Scientist: The target is an HNH domain-containing protein from Actinomycetes, possibly just one domain of it, with this sequence: MIRINRVELPSDLADQLHSRAGGLRESQADCPAARAAWKSAGAVRVRLAGHLNAMATGIRRCMYCGDGLGTDIDHFEPLAEAPLRAFDWPNHLLACSHCNSHQKRELFPRDEDGRPMLVDPSAEDPYGHLELVLSTGTYEALTVRGDATIKVFGLNRSDLERGRAAAFIRTEGDVPPGGGRPAVSTASPRRTLPCTDAVPRPRRWR

The starting design is a 78-residue minibinder: SLTPKEKQAAIEFLKRSAERFFKRHPDVRRDPRIAEMRAEFLRAAANPSLSLAQVQEVYVPLVRSAHALRVELRAQAQ

How does it sit on the target?

Colleague: All the structures and outcomes here are computed by a model, so they are plausible but unconfirmed by measurement. The binder uses its first and fourth helices. On helix 1, F13 lies against target A141, L142, T143, V144 and D147, and L14 also meets L142. On helix 4, Q56 hydrogen-bonds to the backbone of target G128, Y59 rests on L142, V60 on E131 and L142, and V63 on E140. Binder R64 forms a salt bridge with target E131. Binder H67 sits against target V133, T136, T138 and E140, hydrogen-bonding to T136 and E140.

Scientist: What does R24→K do in the binder's first helix?

Colleague: It scores far below the start. R24 has no stable contact with the target, yet with lysine the binder can no longer be placed reliably. The positive charge is retained, and the contacts don't explain the result.

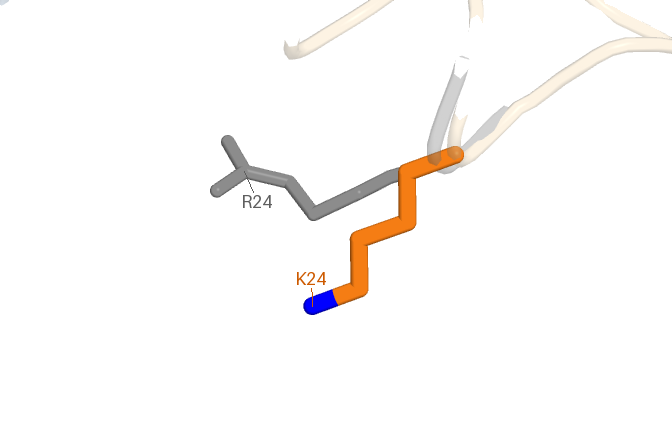
R24→K overlaid on the earlier pose, with the old side chain gray and the new one orange; target residues, blue in close-ups, are too distant to appear here. Only one of the repeated predictions is pictured each time, with dashes for its possible hydrogen bonds; the description keeps to bonds found in a majority of the models.

Scientist: What about R64→S together with A68→L, on helix 4?

Colleague: The calculation strongly disfavors the pair relative to the start, and finds no dependable binding position. Serine cannot keep the salt bridge to target E131, while leucine adds bulk where alanine only grazes target S135. Either substitution could be responsible.

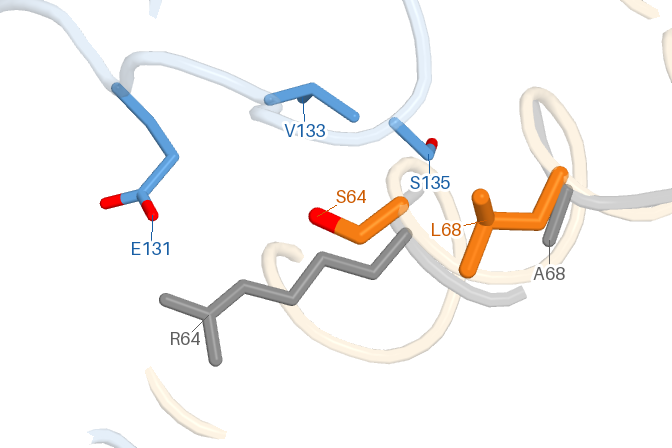
R64→S and A68→L overlaid on the earlier pose, with target E131, V133 and S135.

Scientist: And Q56→G?

Colleague: That is expected to hurt compared with the start. Glycine has no side chain to reach the backbone of target G128, and the binder's placement becomes uncertain. The missing hydrogen bond is a likely cause, though glycine's flexibility may also loosen helix 4.

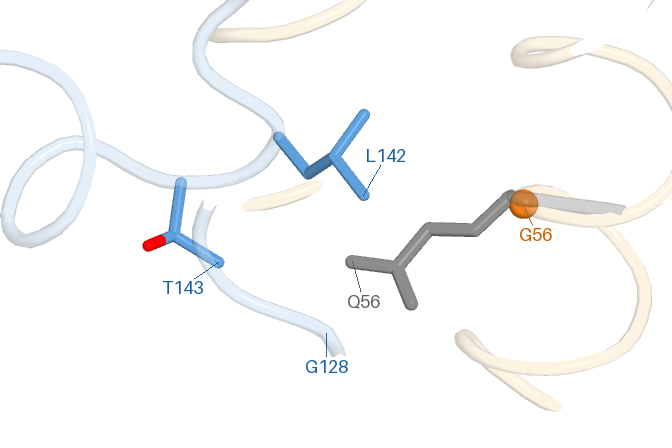
Q56→G overlaid on the earlier pose, with target G128, L142 and T143.

Scientist: How does L14→F with R64→H fare?

Colleague: This design is predicted to bind much more weakly than the start, with no trustworthy pose. An aromatic ring replaces the leucine touching target L142, and a shorter, mostly neutral histidine replaces the arginine paired with target E131. Crowding and lost charge are both plausible, but can't be separated.

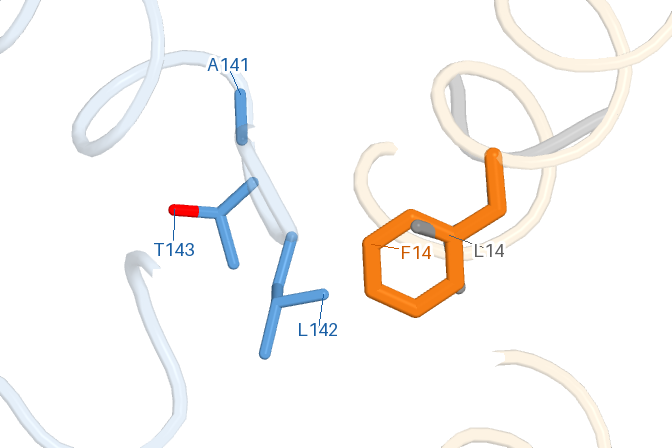
L14→F overlaid on the earlier pose, with target A141, L142 and T143.

Scientist: What happens with E6→Y, early in helix 1?

Colleague: It scores far below the start, and the model cannot settle on a placement. Binder E6 only brushes target R115. Its negative charge might be useful near that arginine, but so light a contact hardly explains so large an effect.

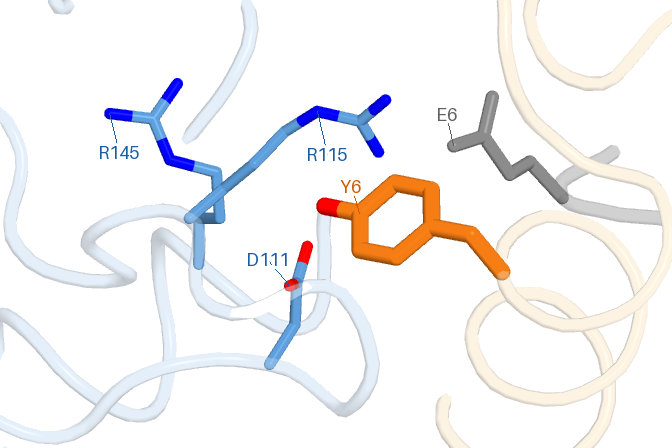
E6→Y, with target D111, R115 and R145.

Scientist: And Q56→K combined with R64→G?

Colleague: Together they are predicted to diminish binding sharply relative to the start. The design replaces both the glutamine bonded to target G128 and the arginine paired with target E131, and no reliable pose emerges. Either change could matter, as could putting a glycine within helix 4.

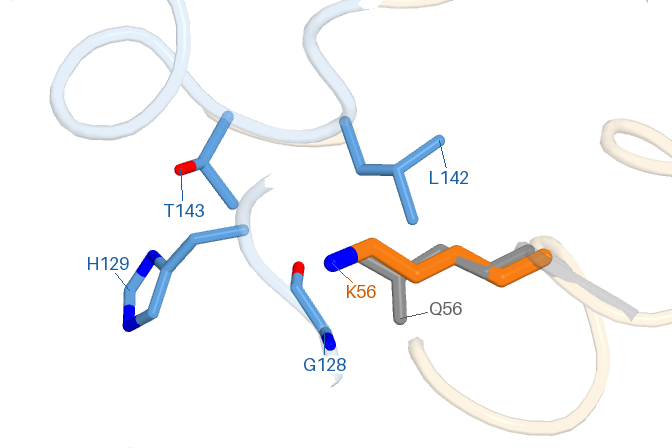
Q56→K overlaid on the earlier pose, with target G128, H129, L142 and T143.

Scientist: What about V60→R, on helix 4?

Colleague: It is predicted to boost binding greatly over the start, and becomes the best design so far. Valine simply rests against target E131 and L142. Arginine gives up the L142 contact, but lies along target Y127 and E131, hydrogen-bonds to the Y127 backbone and forms a salt bridge with E131. Binder E57 also gains a hydrogen bond to Y127. A long side chain with a positive, hydrogen-donating tip seems to suit this patch, using polar groups that valine cannot bond with. R60 is carried forward.

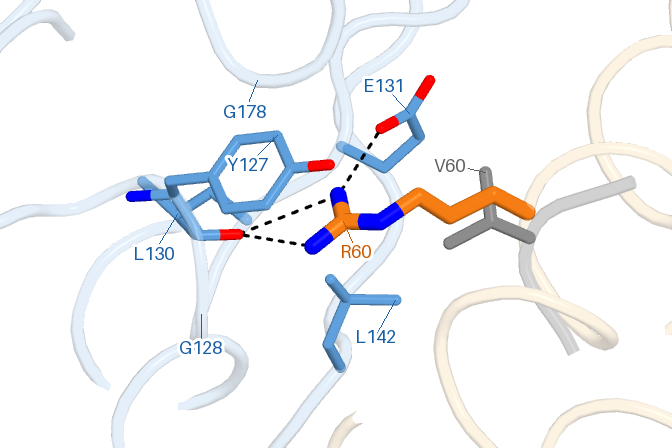
V60→R, with target Y127, G128, L130, E131 and L142.

Scientist: With R60 in place, what does A68→E do?

Colleague: It scores far below the best design so far. Alanine just skims target S135, whereas glutamate lies against it and makes a hydrogen bond. Next door, however, binder H67 loses its hydrogen bond to target T136. The new contact may come at the expense of a more valuable one, so an added bond has to be judged along with its neighbors. Alanine stays.

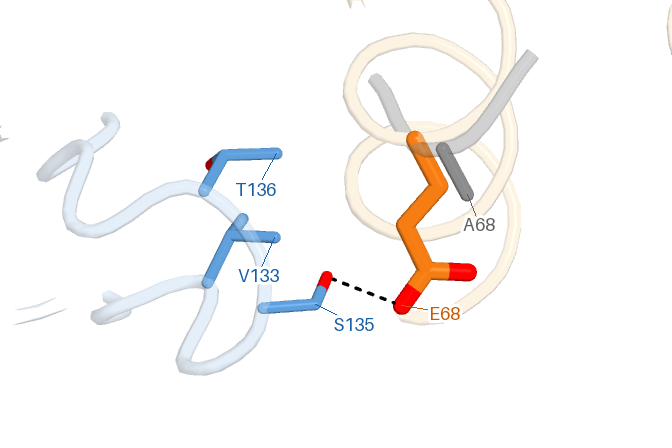
A68→E, with target V133, S135 and T136.

Scientist: How about V63→I together with R70→M?

Colleague: The calculation strongly favors the pair over the design with R60 alone, so both substitutions join the best design so far. The contacts change little. Isoleucine rests on target E140 as valine does. At binder position 70, also on helix 4, arginine lightly touches target T136 and T138, and methionine only T136. Isoleucine's extra carbon might fit more snugly against the nonpolar stretch of the E140 side chain, but the contacts don't explain a gain this large, and neither substitution can be credited alone.

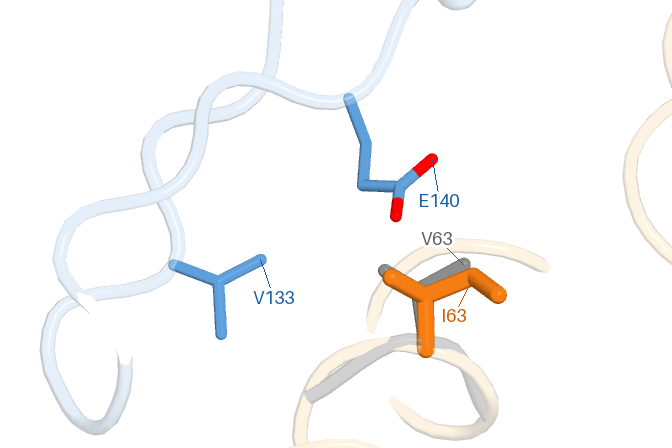
V63→I, with target V133 and E140.

Scientist: What comes of E57→Y with I63→N?

Colleague: That combination is expected to hurt badly against the best design so far. Binder E57 hydrogen-bonds to target Y127, while tyrosine there finds no lasting contact. Asparagine only grazes target V133 and E140, where isoleucine sits against E140. The binder also moves: R60 loses a hydrogen bond to target Y127, and H67 loses both its bond to target T136 and its contact with T138. The grip of helix 4 appears to loosen along its length, though either substitution could set that off.

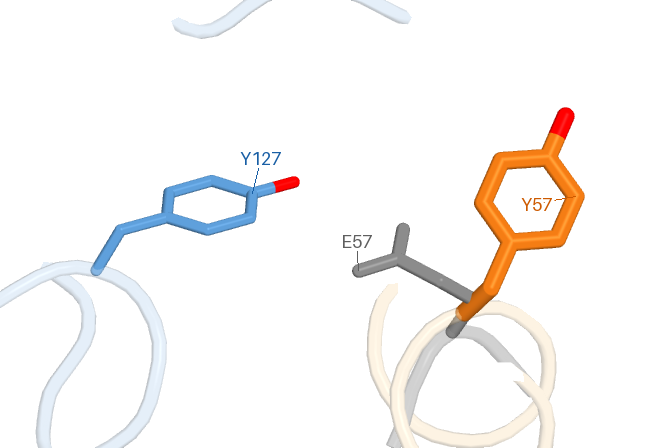
E57→Y, with target Y127.

Scientist: And R64→F on its own?

Colleague: It is predicted to bind far more weakly than the best design so far. Phenylalanine lies against target E131 and V133, but an uncharged ring cannot replace arginine's salt bridge to E131. The pose changes, and binder R60 no longer rests against E131. This suggests that nonpolar contact is a poor exchange for charge pairing here.

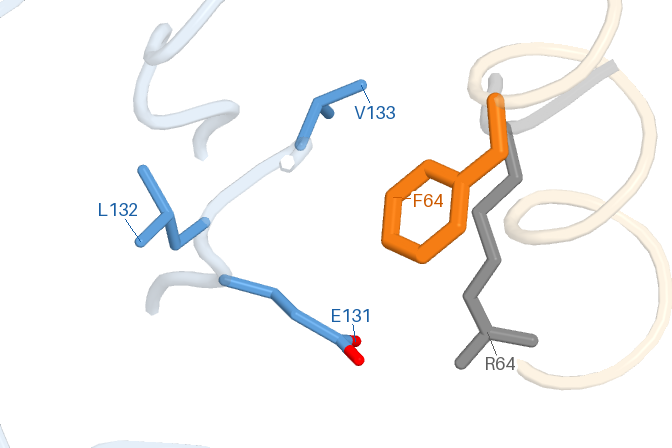
R64→F, with target E131, L132 and V133.

Scientist: Back on helix 1, what does E6→K do?

Colleague: It scores below the best design so far, in which E6 has no persistent contact with the target. Lysine forms a salt bridge with target D113, but also brings its positive charge close to target R115, and the binder shifts. The repulsion or the movement may outweigh the new pairing. Since tyrosine is disfavored here too, glutamate may contribute something its direct contacts don't show.

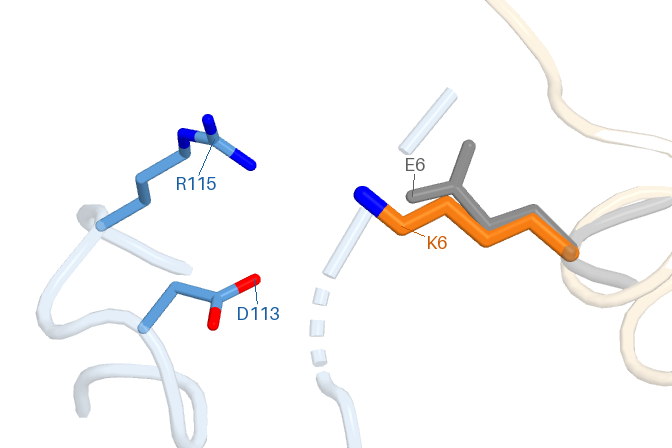
E6→K, with the old binder overlaid on the new pose, and target D113 and R115.

Scientist: What about I63→Y?

Colleague: The calculation heavily disfavors it next to the best design so far. Isoleucine meets target E140, while tyrosine spreads across target E131, V133, E140 and L142 and hydrogen-bonds to E131. The binder repositions, bringing its V71 against target S135 and costing R60 its close fit on E131. The ring may be too large for the existing arrangement, so that touching more of the target disturbs what is already there.

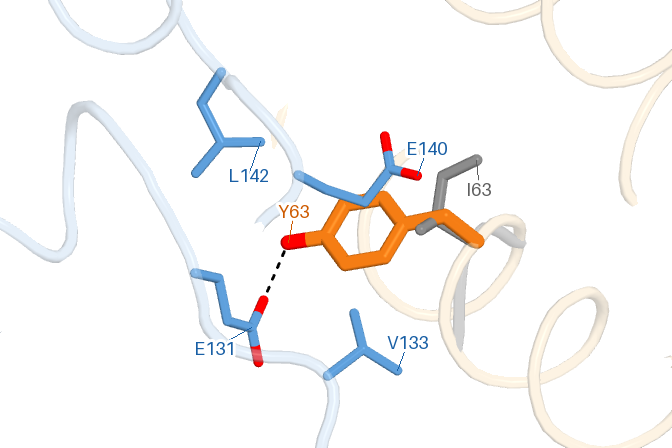
I63→Y, with the old binder overlaid on the new pose, and target E131, V133, E140 and L142.

Scientist: How does Q56→H with M70→Q fare?

Colleague: It scores far below the best design so far, and has no dependable placement. Histidine is more rigid than glutamine and may not reproduce the hydrogen bond to the target G128 backbone. Methionine only brushes target T136, but it belongs to a strongly favored pair of substitutions, so its replacement can't be dismissed as a cause.

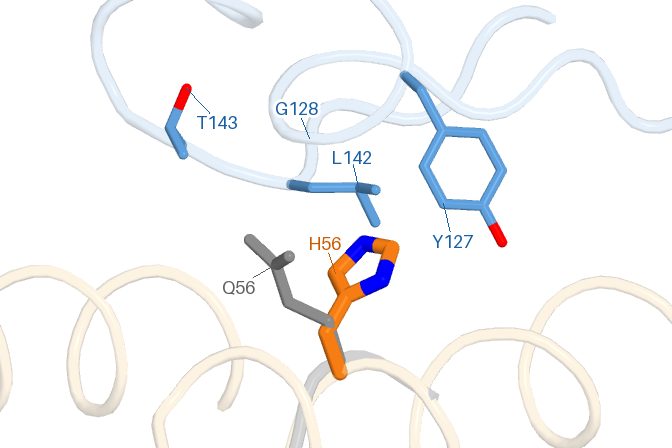
Q56→H overlaid on the earlier pose, with target Y127, G128, L142 and T143.

Scientist: And Y59→I?

Colleague: That is predicted to diminish binding greatly from the best design so far. Tyrosine leans on target L142, and with isoleucine the model is unsure where the binder goes. Isoleucine is hydrophobic, but it is shorter and branched near the backbone, so it probably cannot cover L142 as the ring does.

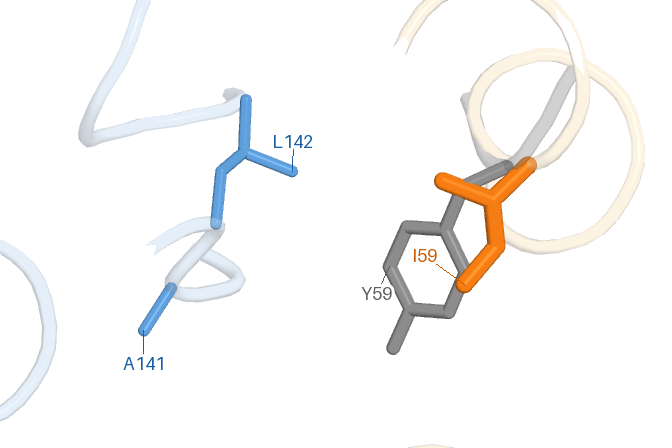
Y59→I overlaid on the earlier pose, with target A141 and L142.

Scientist: What happens with R60→Y?

Colleague: Compared with the best design so far, it is expected to hurt severely. Arginine there lies along target Y127 and E131, with hydrogen bonds to Y127, including its backbone, and a salt bridge to E131. Tyrosine yields no convincing pose. With both small valine and bulky tyrosine far behind, the position seems to need arginine's charge and flexible reach, beyond size alone.

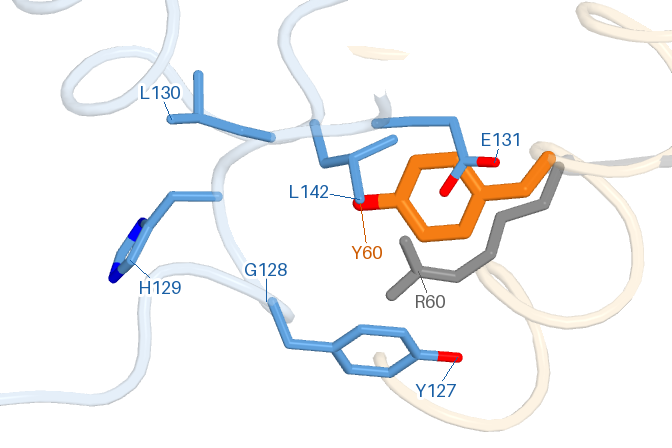
R60→Y overlaid on the earlier pose, with target Y127, G128, H129, L130, E131 and L142.

Scientist: What about R64→Q?

Colleague: It is predicted to bind more weakly than the best design so far. Glutamine trades the salt bridge to target E131 for a hydrogen bond, adds another to the backbone of target L132, and rests on V133. The drop is smaller than with phenylalanine, which suggests that polar contacts recover part of what the positive charge provides.

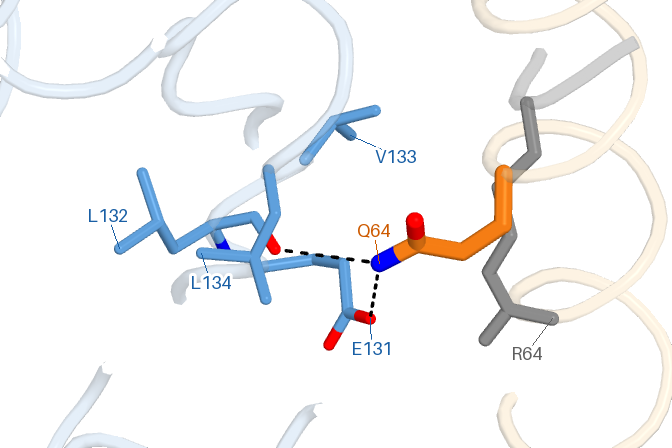
R64→Q, with target E131, L132, V133 and L134.

Scientist: Which design is best overall?

Colleague: The one carrying V60→R, V63→I and R70→M. It scores far above the start, and its interface is predicted with confidence. Its sequence is: SLTPKEKQAAIEFLKRSAERFFKRHPDVRRDPRIAEMRAEFLRAAANPSLSLAQVQEVYRPLIRSAHALMVELRAQAQ

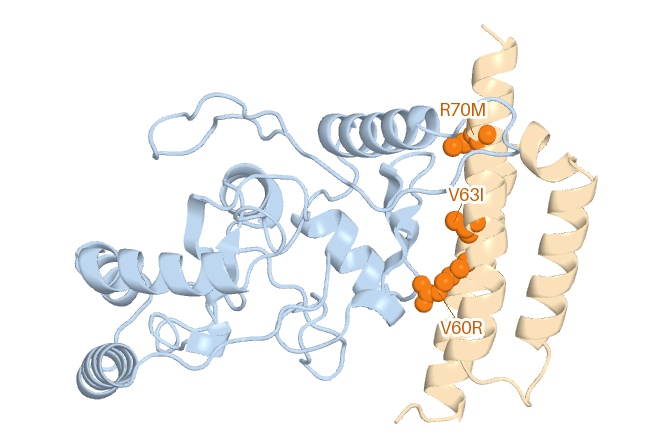
The whole final complex, with the target pale blue, the binder pale orange, and the side chains from V60→R, V63→I and R70→M as orange spheres.

Scientist: So what does this target want from a binder?

Colleague: The predictions favor arginines at binder positions 60 and 64, both paired with target E131, with R60 also reaching target Y127. Around them they favor hydrogen-bonding side chains: binder Q56 for the target G128 backbone, E57 for Y127, and H67 for T136 and E140. Binder F13, L14 and Y59 supply aromatic and hydrophobic cover for target L142, and a medium-sized nonpolar residue at position 63 fits against target E140, with isoleucine favored in company with M70.

They disfavor removing either arginine's charge, replacing Q56, losing the ring at 59, or placing tyrosine at 63 or glutamate at 68, where new contacts come with the loss of existing ones. They also favor keeping binder E6 and R24, although those residues have little or no direct contact with the target.